Client: What is the target, and where on it does the binder sit?

Consultant: It is a DUF1064 domain-containing protein; DUF marks a domain of unknown function. The sequence may be one domain of it.

Client: This is the target chain: MKIGNVSAIVRNKYHNRRTKGFDSAKEWRRNKELETLQRVGEISELNRQVPFVLMPSYTISDETTKQGFRTVREIRYIADFTYRLKDGTRIIEDVKGMQTDVFKLKRKLLERKIALGVIEGEFRIY

Client: And these are the heavy and light variable domains I start from: VH: EVQLQESGTELVKPGASVKISCKASGYTFTSYYMHWVKQRPEQGLEWIGYINPKSGFTKYNEKFKVKATLTADQSSSTAYMQLNSLTSEDSAVYFCKRVSPWDPSLDYWGQGTTLTVSS VL: DIELTQSPSSLSASLGGKVTITCKASQDIVELYGWYQHKPGKGPRLLIHYTSALQPGIPSRFRGSGSGRDYSFSISNLEGGDIATYYCLQGRYPRTFGGGTKLEIK

The two are predicted to dock like this:
């Protein structure tokens, strides 16, 4: 399966994942706003549901397993949107009504990688 | 199968310009950035810059901002690097390199283009 | 710019042995972008990404570690196919590489 920017042209289920709930409506309105901004040239490279790898998967020696090792699964942060401003700044945007403890942890990891240049962008909560 | 086919060996005069190509196949060209890297035996590897083929956005190492111009042609799935005002210090192997903007582990390199600038 | 001091510049080792290469950054880089293997006539190949994560298909005898400014890379059970030049890369812009380590096996 090809994963590039094309999977950000999502089936409407991301816009309607919560048949009730503020987050789905807020994300839908933000998407319409960003689409308009791109149409008029204020932003470019609009993408949706963009996965960022915060920690890649790896293997650890583990003699308690049959194979002698186990895989530690990767940690991803999925941004609601990314886009570029006119000055070339890449925005990594999340539209949140409620911030869980998991989100807060992932945000710290993402912002650290951004601050040191490992991930290119500027993180914003809408 | 992902492939990055670079133009072959180039022999050019000082002061001239050259345009090195990197033709991509086996993936969606506009979904990945194209980076360029210079290799010299005593200087090692130097990052030149990247282009997003979809938007045309570029970012350069300041050392190369005047020397190099990065472009991309979506219709031919080809990235280009033009080098101007060539000197012997531009003699090098130049690599194109496909990089995902969100999963850098999807890194893939071309075979390199050898440029010789001779007086 | 962030400088990467890679040591040693060359190595000679025996089949089945182990080698270690180090890469020291001029400032804290959080994580190393990766370690590359480069053989003549081919493009470089990413072996290890984000300090220690093996790329798919890379055997576990390749290892990376480190943090802050100090990173290392090792190859155990050396095989003839490991003859190459190895580079570290840091990912902040402008991206910079270590000076390289030429590995010979005798």

Consultant: Numbering runs sequentially along each chain as shown. The modelled site joins strand residues P51, F52, V53, R84, G88 and R90, helix residues R112, K113, A115 and L116, and loop residues E45, G117, V118, I119 and E120. So it mixes nonpolar patches with both positive and negative charges. The starting design has no settled pose there. Structures and binding effects alike are computed here: plausible, but predictions and not measurements.

Client: Take the first variant, heavy K54Q + heavy D103G. Does it help, hurt, or stay neutral?

Consultant: K54 is in CDR-H2 and D103 in CDR-H3. With no settled starting pose, their old contacts can't be stated. The variant is predicted to help, plainly, and both mutations are carried forward. Q54 has no lasting target contact, while G103 lightly touches target V53, V118 and I119. Removing a charge beside those nonpolar residues may suit them, but the two mutations can't be separated.

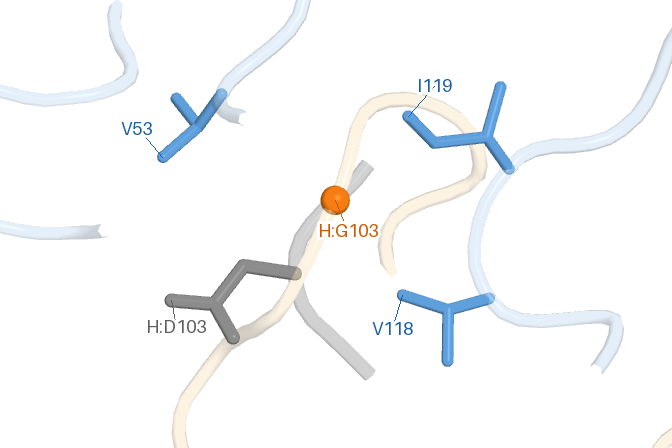
Close-up of heavy D103G, the old binder laid onto the new pose, with the old side chain gray, the new one orange and target V53, V118 and I119 blue. In every panel, a dashed line is a polar contact in that particular model; the text counts only contacts that most of the models share.

Client: Next, heavy Y33F + heavy S55A. What is the expected binding outcome against the best design so far?

Consultant: Y33, in CDR-H1, hydrogen-bonds to target R84. S55, in CDR-H2, hydrogen-bonds to target E45 and packs against it. Binding is likely impaired, by a large margin, and neither mutation is kept. The variant has no settled pose, so there are no new contacts to read. Both mutations delete a hydroxyl that faces a charged target residue, which may be the cost, though the share of each is unknown.

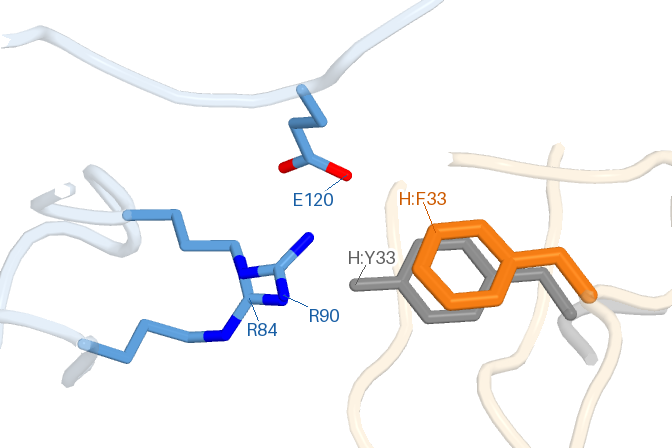
Close-up of heavy Y33F, the variant laid onto the earlier design's pose, with target R84, R90 and E120.

Client: Suppose the binder differs only by heavy Y33S + heavy G103R. How does its affinity compare?

Consultant: Y33 still holds target R84, and G103 lies lightly against V53, V118 and I119. The predicted affinity is much lower, so the best design so far stands. Again no reliable pose emerges. Serine keeps a hydroxyl but loses the aromatic ring, and arginine brings a charge to a nonpolar patch. Either could plausibly hurt.

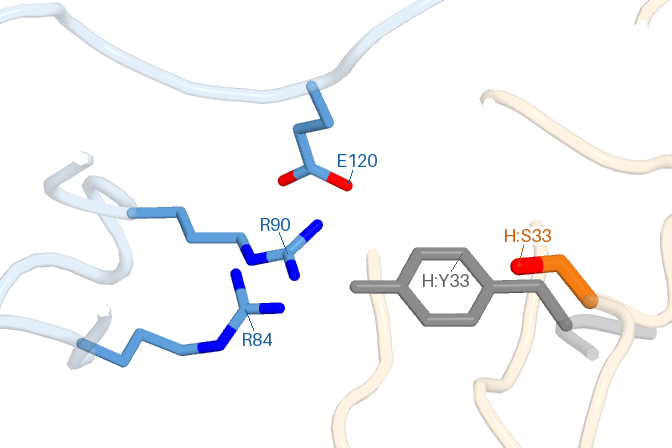
Close-up of heavy Y33S, the variant laid onto the earlier design's pose, with target R84, R90 and E120.

Client: On the light chain, Y50N alone: helps, hurts, or neutral?

Consultant: Light Y50, in CDR-L2, packs against target L116 and V118. The mutation is predicted to hurt, and badly; Y50 stays. The pose is lost from the model. Asparagine is smaller and gives up the ring's nonpolar surface, which probably matters beside leucine and valine.

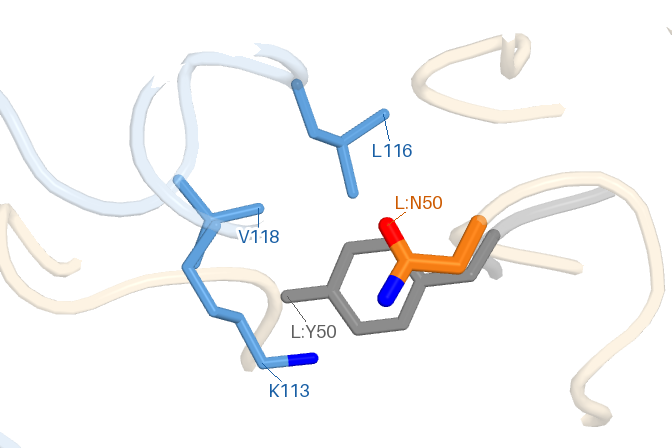
Close-up of light Y50N, the variant laid onto the earlier design's pose, with target K113, L116 and V118.

Client: Heavy Y32N + heavy K59R: what outcome do you expect?

Consultant: Y32, in CDR-H1, has no steady target contact. K59, in CDR-H2, forms a salt bridge with target E120. Binding is likely impaired, severely, and the variant is dropped. It has no dependable pose. Arginine keeps lysine's positive charge, so charge alone doesn't explain the result, and the contacts don't show which mutation is responsible.

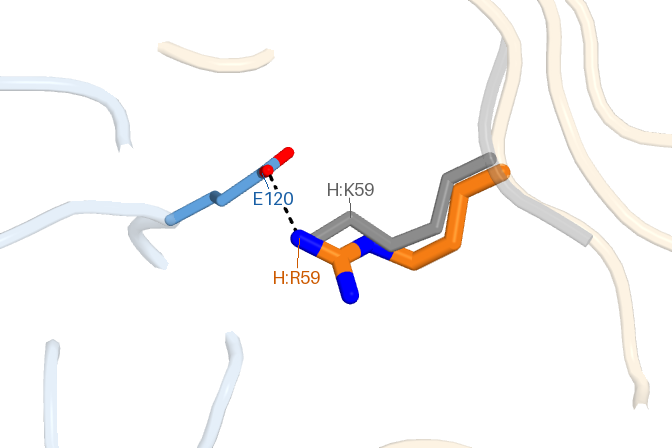
Close-up of heavy K59R, with target E120.

Client: And a binder that differs by heavy P101D + light L32I?

Consultant: Heavy P101, in CDR-H3, shares a backbone-to-backbone hydrogen bond with target E120. Light L32, in CDR-L1, lightly touches target L116. The affinity is predicted to be far lower, so neither mutation is adopted. No pose can be trusted here either. Aspartate would bring a negative charge near the negative E120, a plausible penalty, but the paired mutation leaves that unproven.

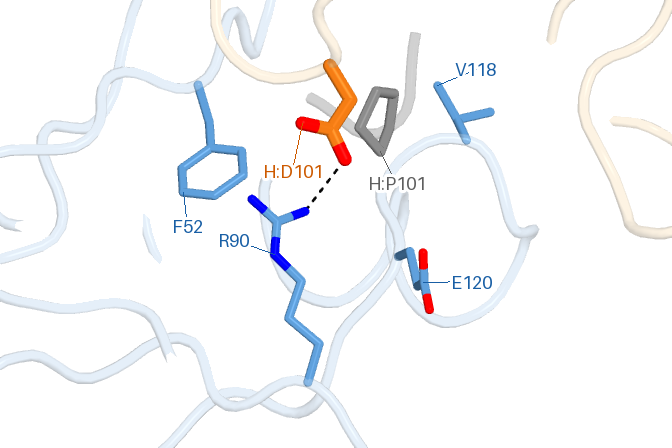
Close-up of heavy P101D, with target F52, R90, V118 and E120.

Client: Back to light position 50, now Y50E. Helps, hurts, or neutral?

Consultant: The tyrosine it replaces packs against target L116 and V118. The mutation is predicted to help, by a large margin, and E50 joins the best design so far. It forms a salt bridge with target K113 and packs on K113 and V118, while light Y93 loses its packing on E120. Glutamate also lacks the ring, but its charge can pair with the lysine, which likely repays the loss. Neutral asparagine has no such charge to offer.

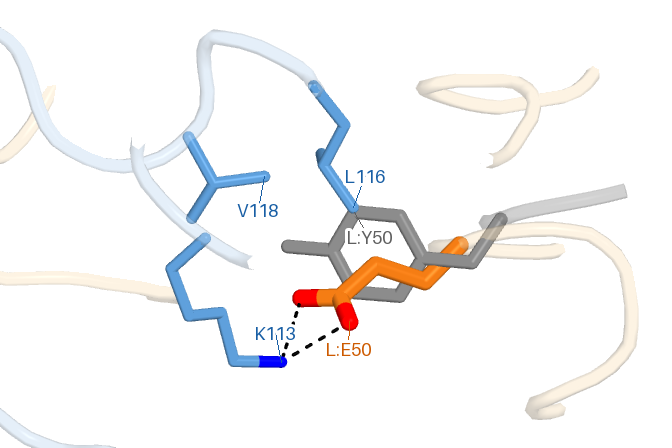
Close-up of light Y50E, with target K113, L116 and V118.

Client: What about light G91S + light R92L?

Consultant: Both sit in CDR-L3. G91 brushes target L116 and G117, and the side chain of R92 hydrogen-bonds to the backbone of A115. Binding is likely impaired, clearly, so both revert. S91 does gain a hydrogen bond to the backbone of L116, and L92 packs on L116, as light V30 now does. Heavy Q54 also bonds to target N47. But light E50 shifts its packing from K113 and V118 to L116, and heavy P104 leaves P56. Leucine can't replace arginine's hydrogen bond, one likely part of the cost.

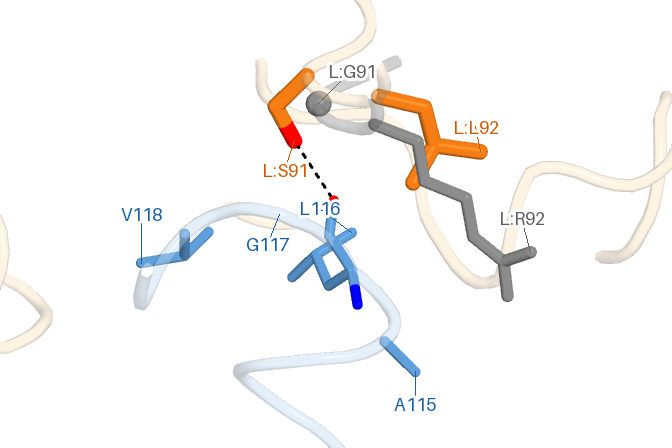
Close-up of light R92L and light G91S, with target A115, L116, G117 and V118.

Client: Light E31I on its own: how would affinity compare?

Consultant: E31, in CDR-L1, packs on target R112 and L116 and forms a salt bridge with R112. The predicted affinity is lower, plainly, and E31 stays. I31 still packs on both residues, but the salt bridge is gone and light V30 no longer packs on R112. The missing negative charge is the likely reason.

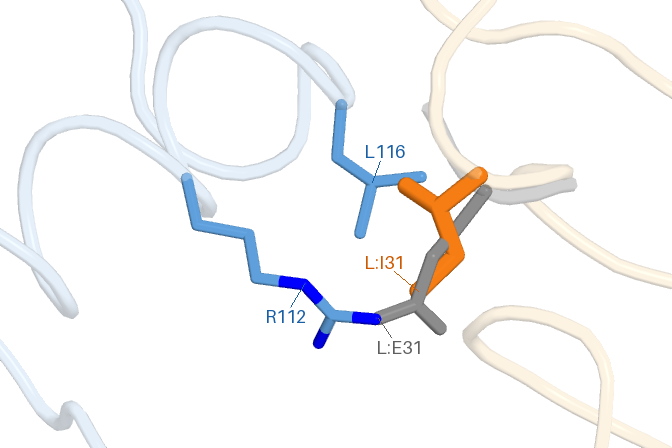
Close-up of light E31I, with target R112 and L116.

Client: Then heavy Y50F + light E31N: helps, hurts, or neutral?

Consultant: Heavy Y50, in CDR-H2, hydrogen-bonds to target E120 and packs on it. Light E31 has the R112 salt bridge just described. The variant is predicted to hurt, plainly, and isn't kept. F50 only grazes E120, and N31 packs on L116 alone. Heavy Y33 and the backbone of P101 gain contacts with E120, while heavy P104 loses P56 and light E50 its packing on K113. Each mutation removes a polar or charged contact, so they probably share the cost in unknown proportion.

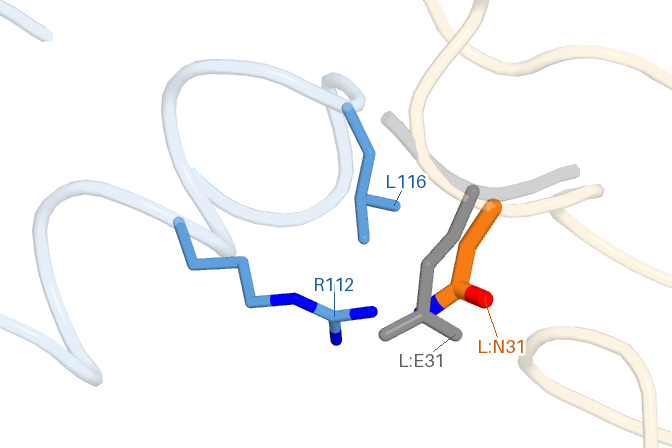
Close-up of light E31N, with target R112 and L116.

Client: Heavy Q54R + light G91D?

Consultant: Q54 has no steady target contact, and G91 makes only slight contact with target L116 and G117. Binding is likely impaired, heavily, and the best design so far is unchanged. The pose can't be relied on, and such sparse earlier contacts don't explain so large a drop.

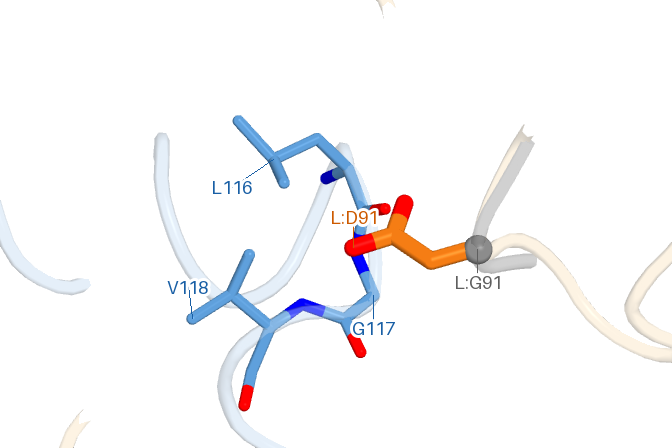
Close-up of light G91D, the variant laid onto the earlier design's pose, with target L116, G117 and V118.

Client: Imagine heavy Y33W + heavy P104S. Higher or lower affinity?

Consultant: Y33 hydrogen-bonds to target R84, and P104, in CDR-H3, packs on V53, P56 and K113. The predicted affinity is higher, plainly, and both mutations are carried forward. W33 packs on target R90 and E120, while S104 has no steady contact. Heavy Y50 now bonds to R84, and light E50 adds a salt bridge with R112. Against that, heavy K59 comes close to the like-charged R84, and light V30 leaves R112. Tryptophan's larger aromatic surface is a plausible gain, but the pair isn't separated.

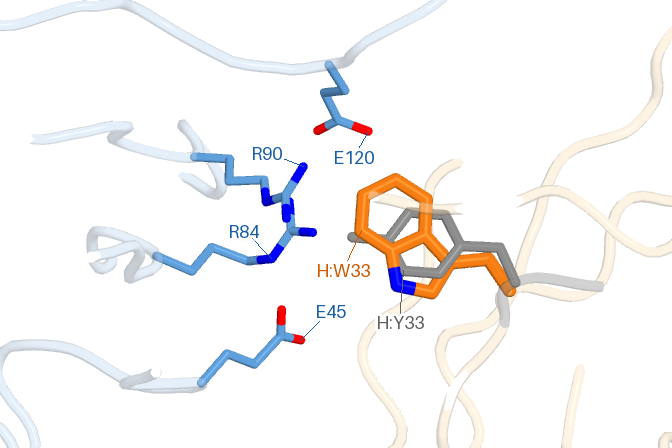
Close-up of heavy Y33W, with target E45, R84, R90 and E120.

Client: Light Y93F: helps, hurts, or neutral?

Consultant: Y93, in CDR-L3, hydrogen-bonds to target E120 and packs on it. The mutation is predicted to be neutral, so Y93 stays. F93 has no steady contact, yet heavy K59 also moves out of its uneasy closeness to R84. That relief may offset the lost hydrogen bond.

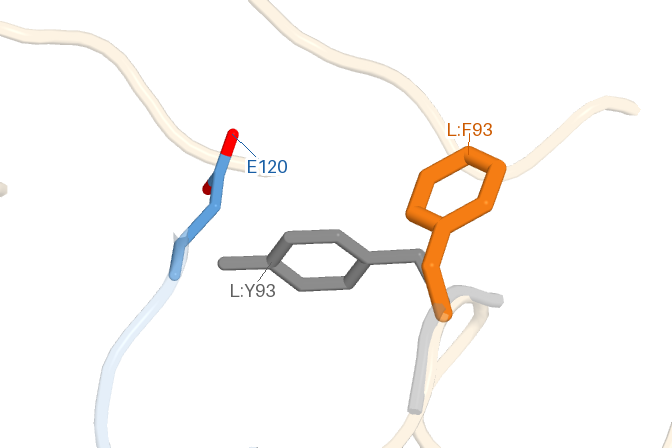
Close-up of light Y93F, with target E120.

Client: And light R95K?

Consultant: The side chain of R95, also in CDR-L3, hydrogen-bonds to the backbone of target G117. Binding is likely comparable, and the mutation isn't adopted. K95 keeps that hydrogen bond, and heavy N52 gains packing on E45. Both side chains are positive and can hydrogen-bond, which fits the small effect.

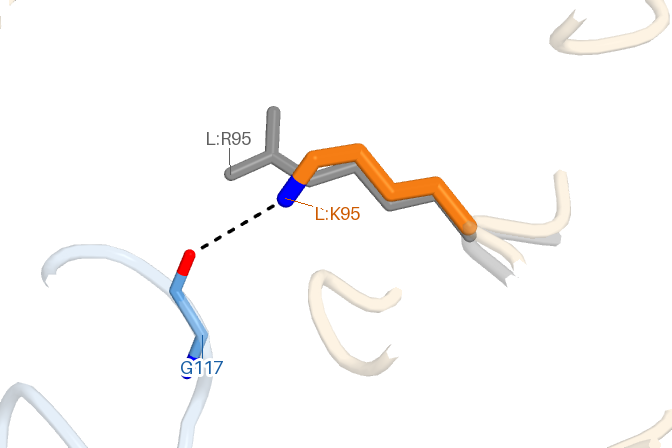
Close-up of light R95K, with target G117.

Client: How does affinity compare with heavy F57Y + light G91D?

Consultant: Heavy F57, in CDR-H2, packs on target R84 and G88, and light G91 touches L116 and G117 lightly. The predicted affinity is lower, plainly, and neither mutation is kept. Y57 holds the same packing, and D91 packs on G117. Heavy N52 gains packing on E45, light V30 regains R112, and K59 moves off R84. However, light E50 loses its salt bridge with R112 and its packing on V118. That lost charge pairing is the likeliest cost, whichever mutation causes it.

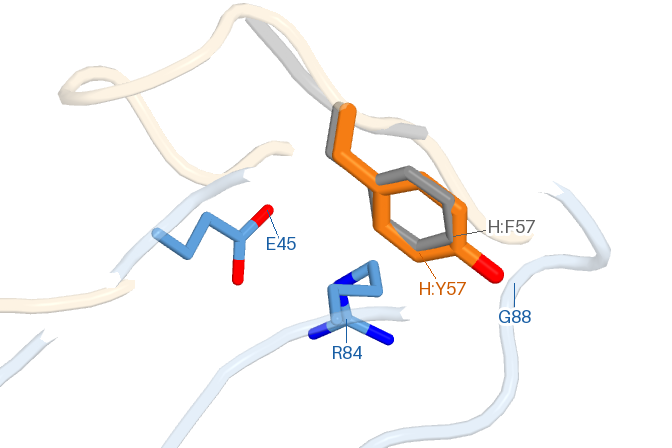
Close-up of heavy F57Y, with target E45, R84 and G88.

Client: Heavy Y50K + heavy N52K: helps, hurts, or neutral?

Consultant: Y50 hydrogen-bonds to target R84 and E120 and packs on E120, while N52 hydrogen-bonds to E45. The variant is predicted to hurt, severely, and is set aside. K52 does form a salt bridge with E45, and Q54 packs there too. But K50 only skims E120, W33 trades R90 for R84, and K59 loses its salt bridge with E120, though it also leaves R84. A lysine at 50 may sit poorly near positive R84, but the mutations aren't tested apart.

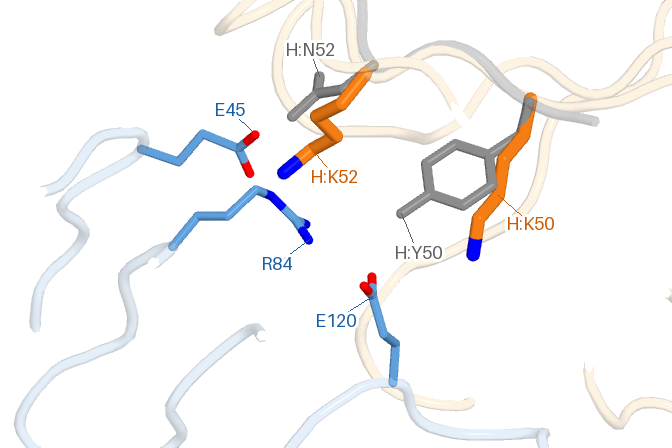
Close-up of heavy Y50K and heavy N52K, with target E45, R84 and E120.

Client: Which design is best overall?

Consultant: The one carrying heavy Y33W, K54Q, D103G and P104S with light Y50E. It is predicted to bind far better than the start, and its modelled interface is confident. Its sequence: VH: EVQLQESGTELVKPGASVKISCKASGYTFTSYWMHWVKQRPEQGLEWIGYINPQSGFTKYNEKFKVKATLTADQSSSTAYMQLNSLTSEDSAVYFCKRVSPWGSSLDYWGQGTTLTVSS VL: DIELTQSPSSLSASLGGKVTITCKASQDIVELYGWYQHKPGKGPRLLIHETSALQPGIPSRFRGSGSGRDYSFSISNLEGGDIATYYCLQGRYPRTFGGGTKLEIK

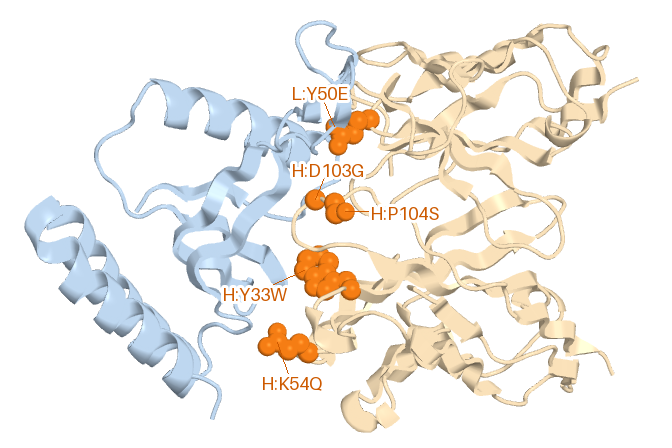
The whole final complex, target pale blue and binder pale orange, with the side chains that differ from the start as orange spheres.

Client: So what does this target want from a binder?

Consultant: The predictions most clearly favor negative charge on the light chain, facing target R112 and K113. Glutamate at light 50 beats tyrosine and asparagine, and replacing glutamate at light 31 with isoleucine costs affinity. Both positions are tested alone.

On the heavy chain, the predictions favor a large aromatic at 33 and tyrosine at 50, which reaches R84 and E120. Small polar residues at 52 and 55 serve E45, lysine at 59 pairs with E120, and an aromatic at 57 lies over R84 and G88. W102 packs on F52, though no variant tests it. The heavy-chain evidence comes from paired mutations, so it is less certain.

What to avoid, with the same caution: extra positive charge at heavy 50, 54 or 103, aspartate at heavy 101, and side chains at light 91, where every replacement of glycine sits in a losing pair. Arginine at light 92 seems worth keeping for its hydrogen bond to A115. Light 93 and 95 look more forgiving, since phenylalanine and lysine there leave predicted binding about unchanged.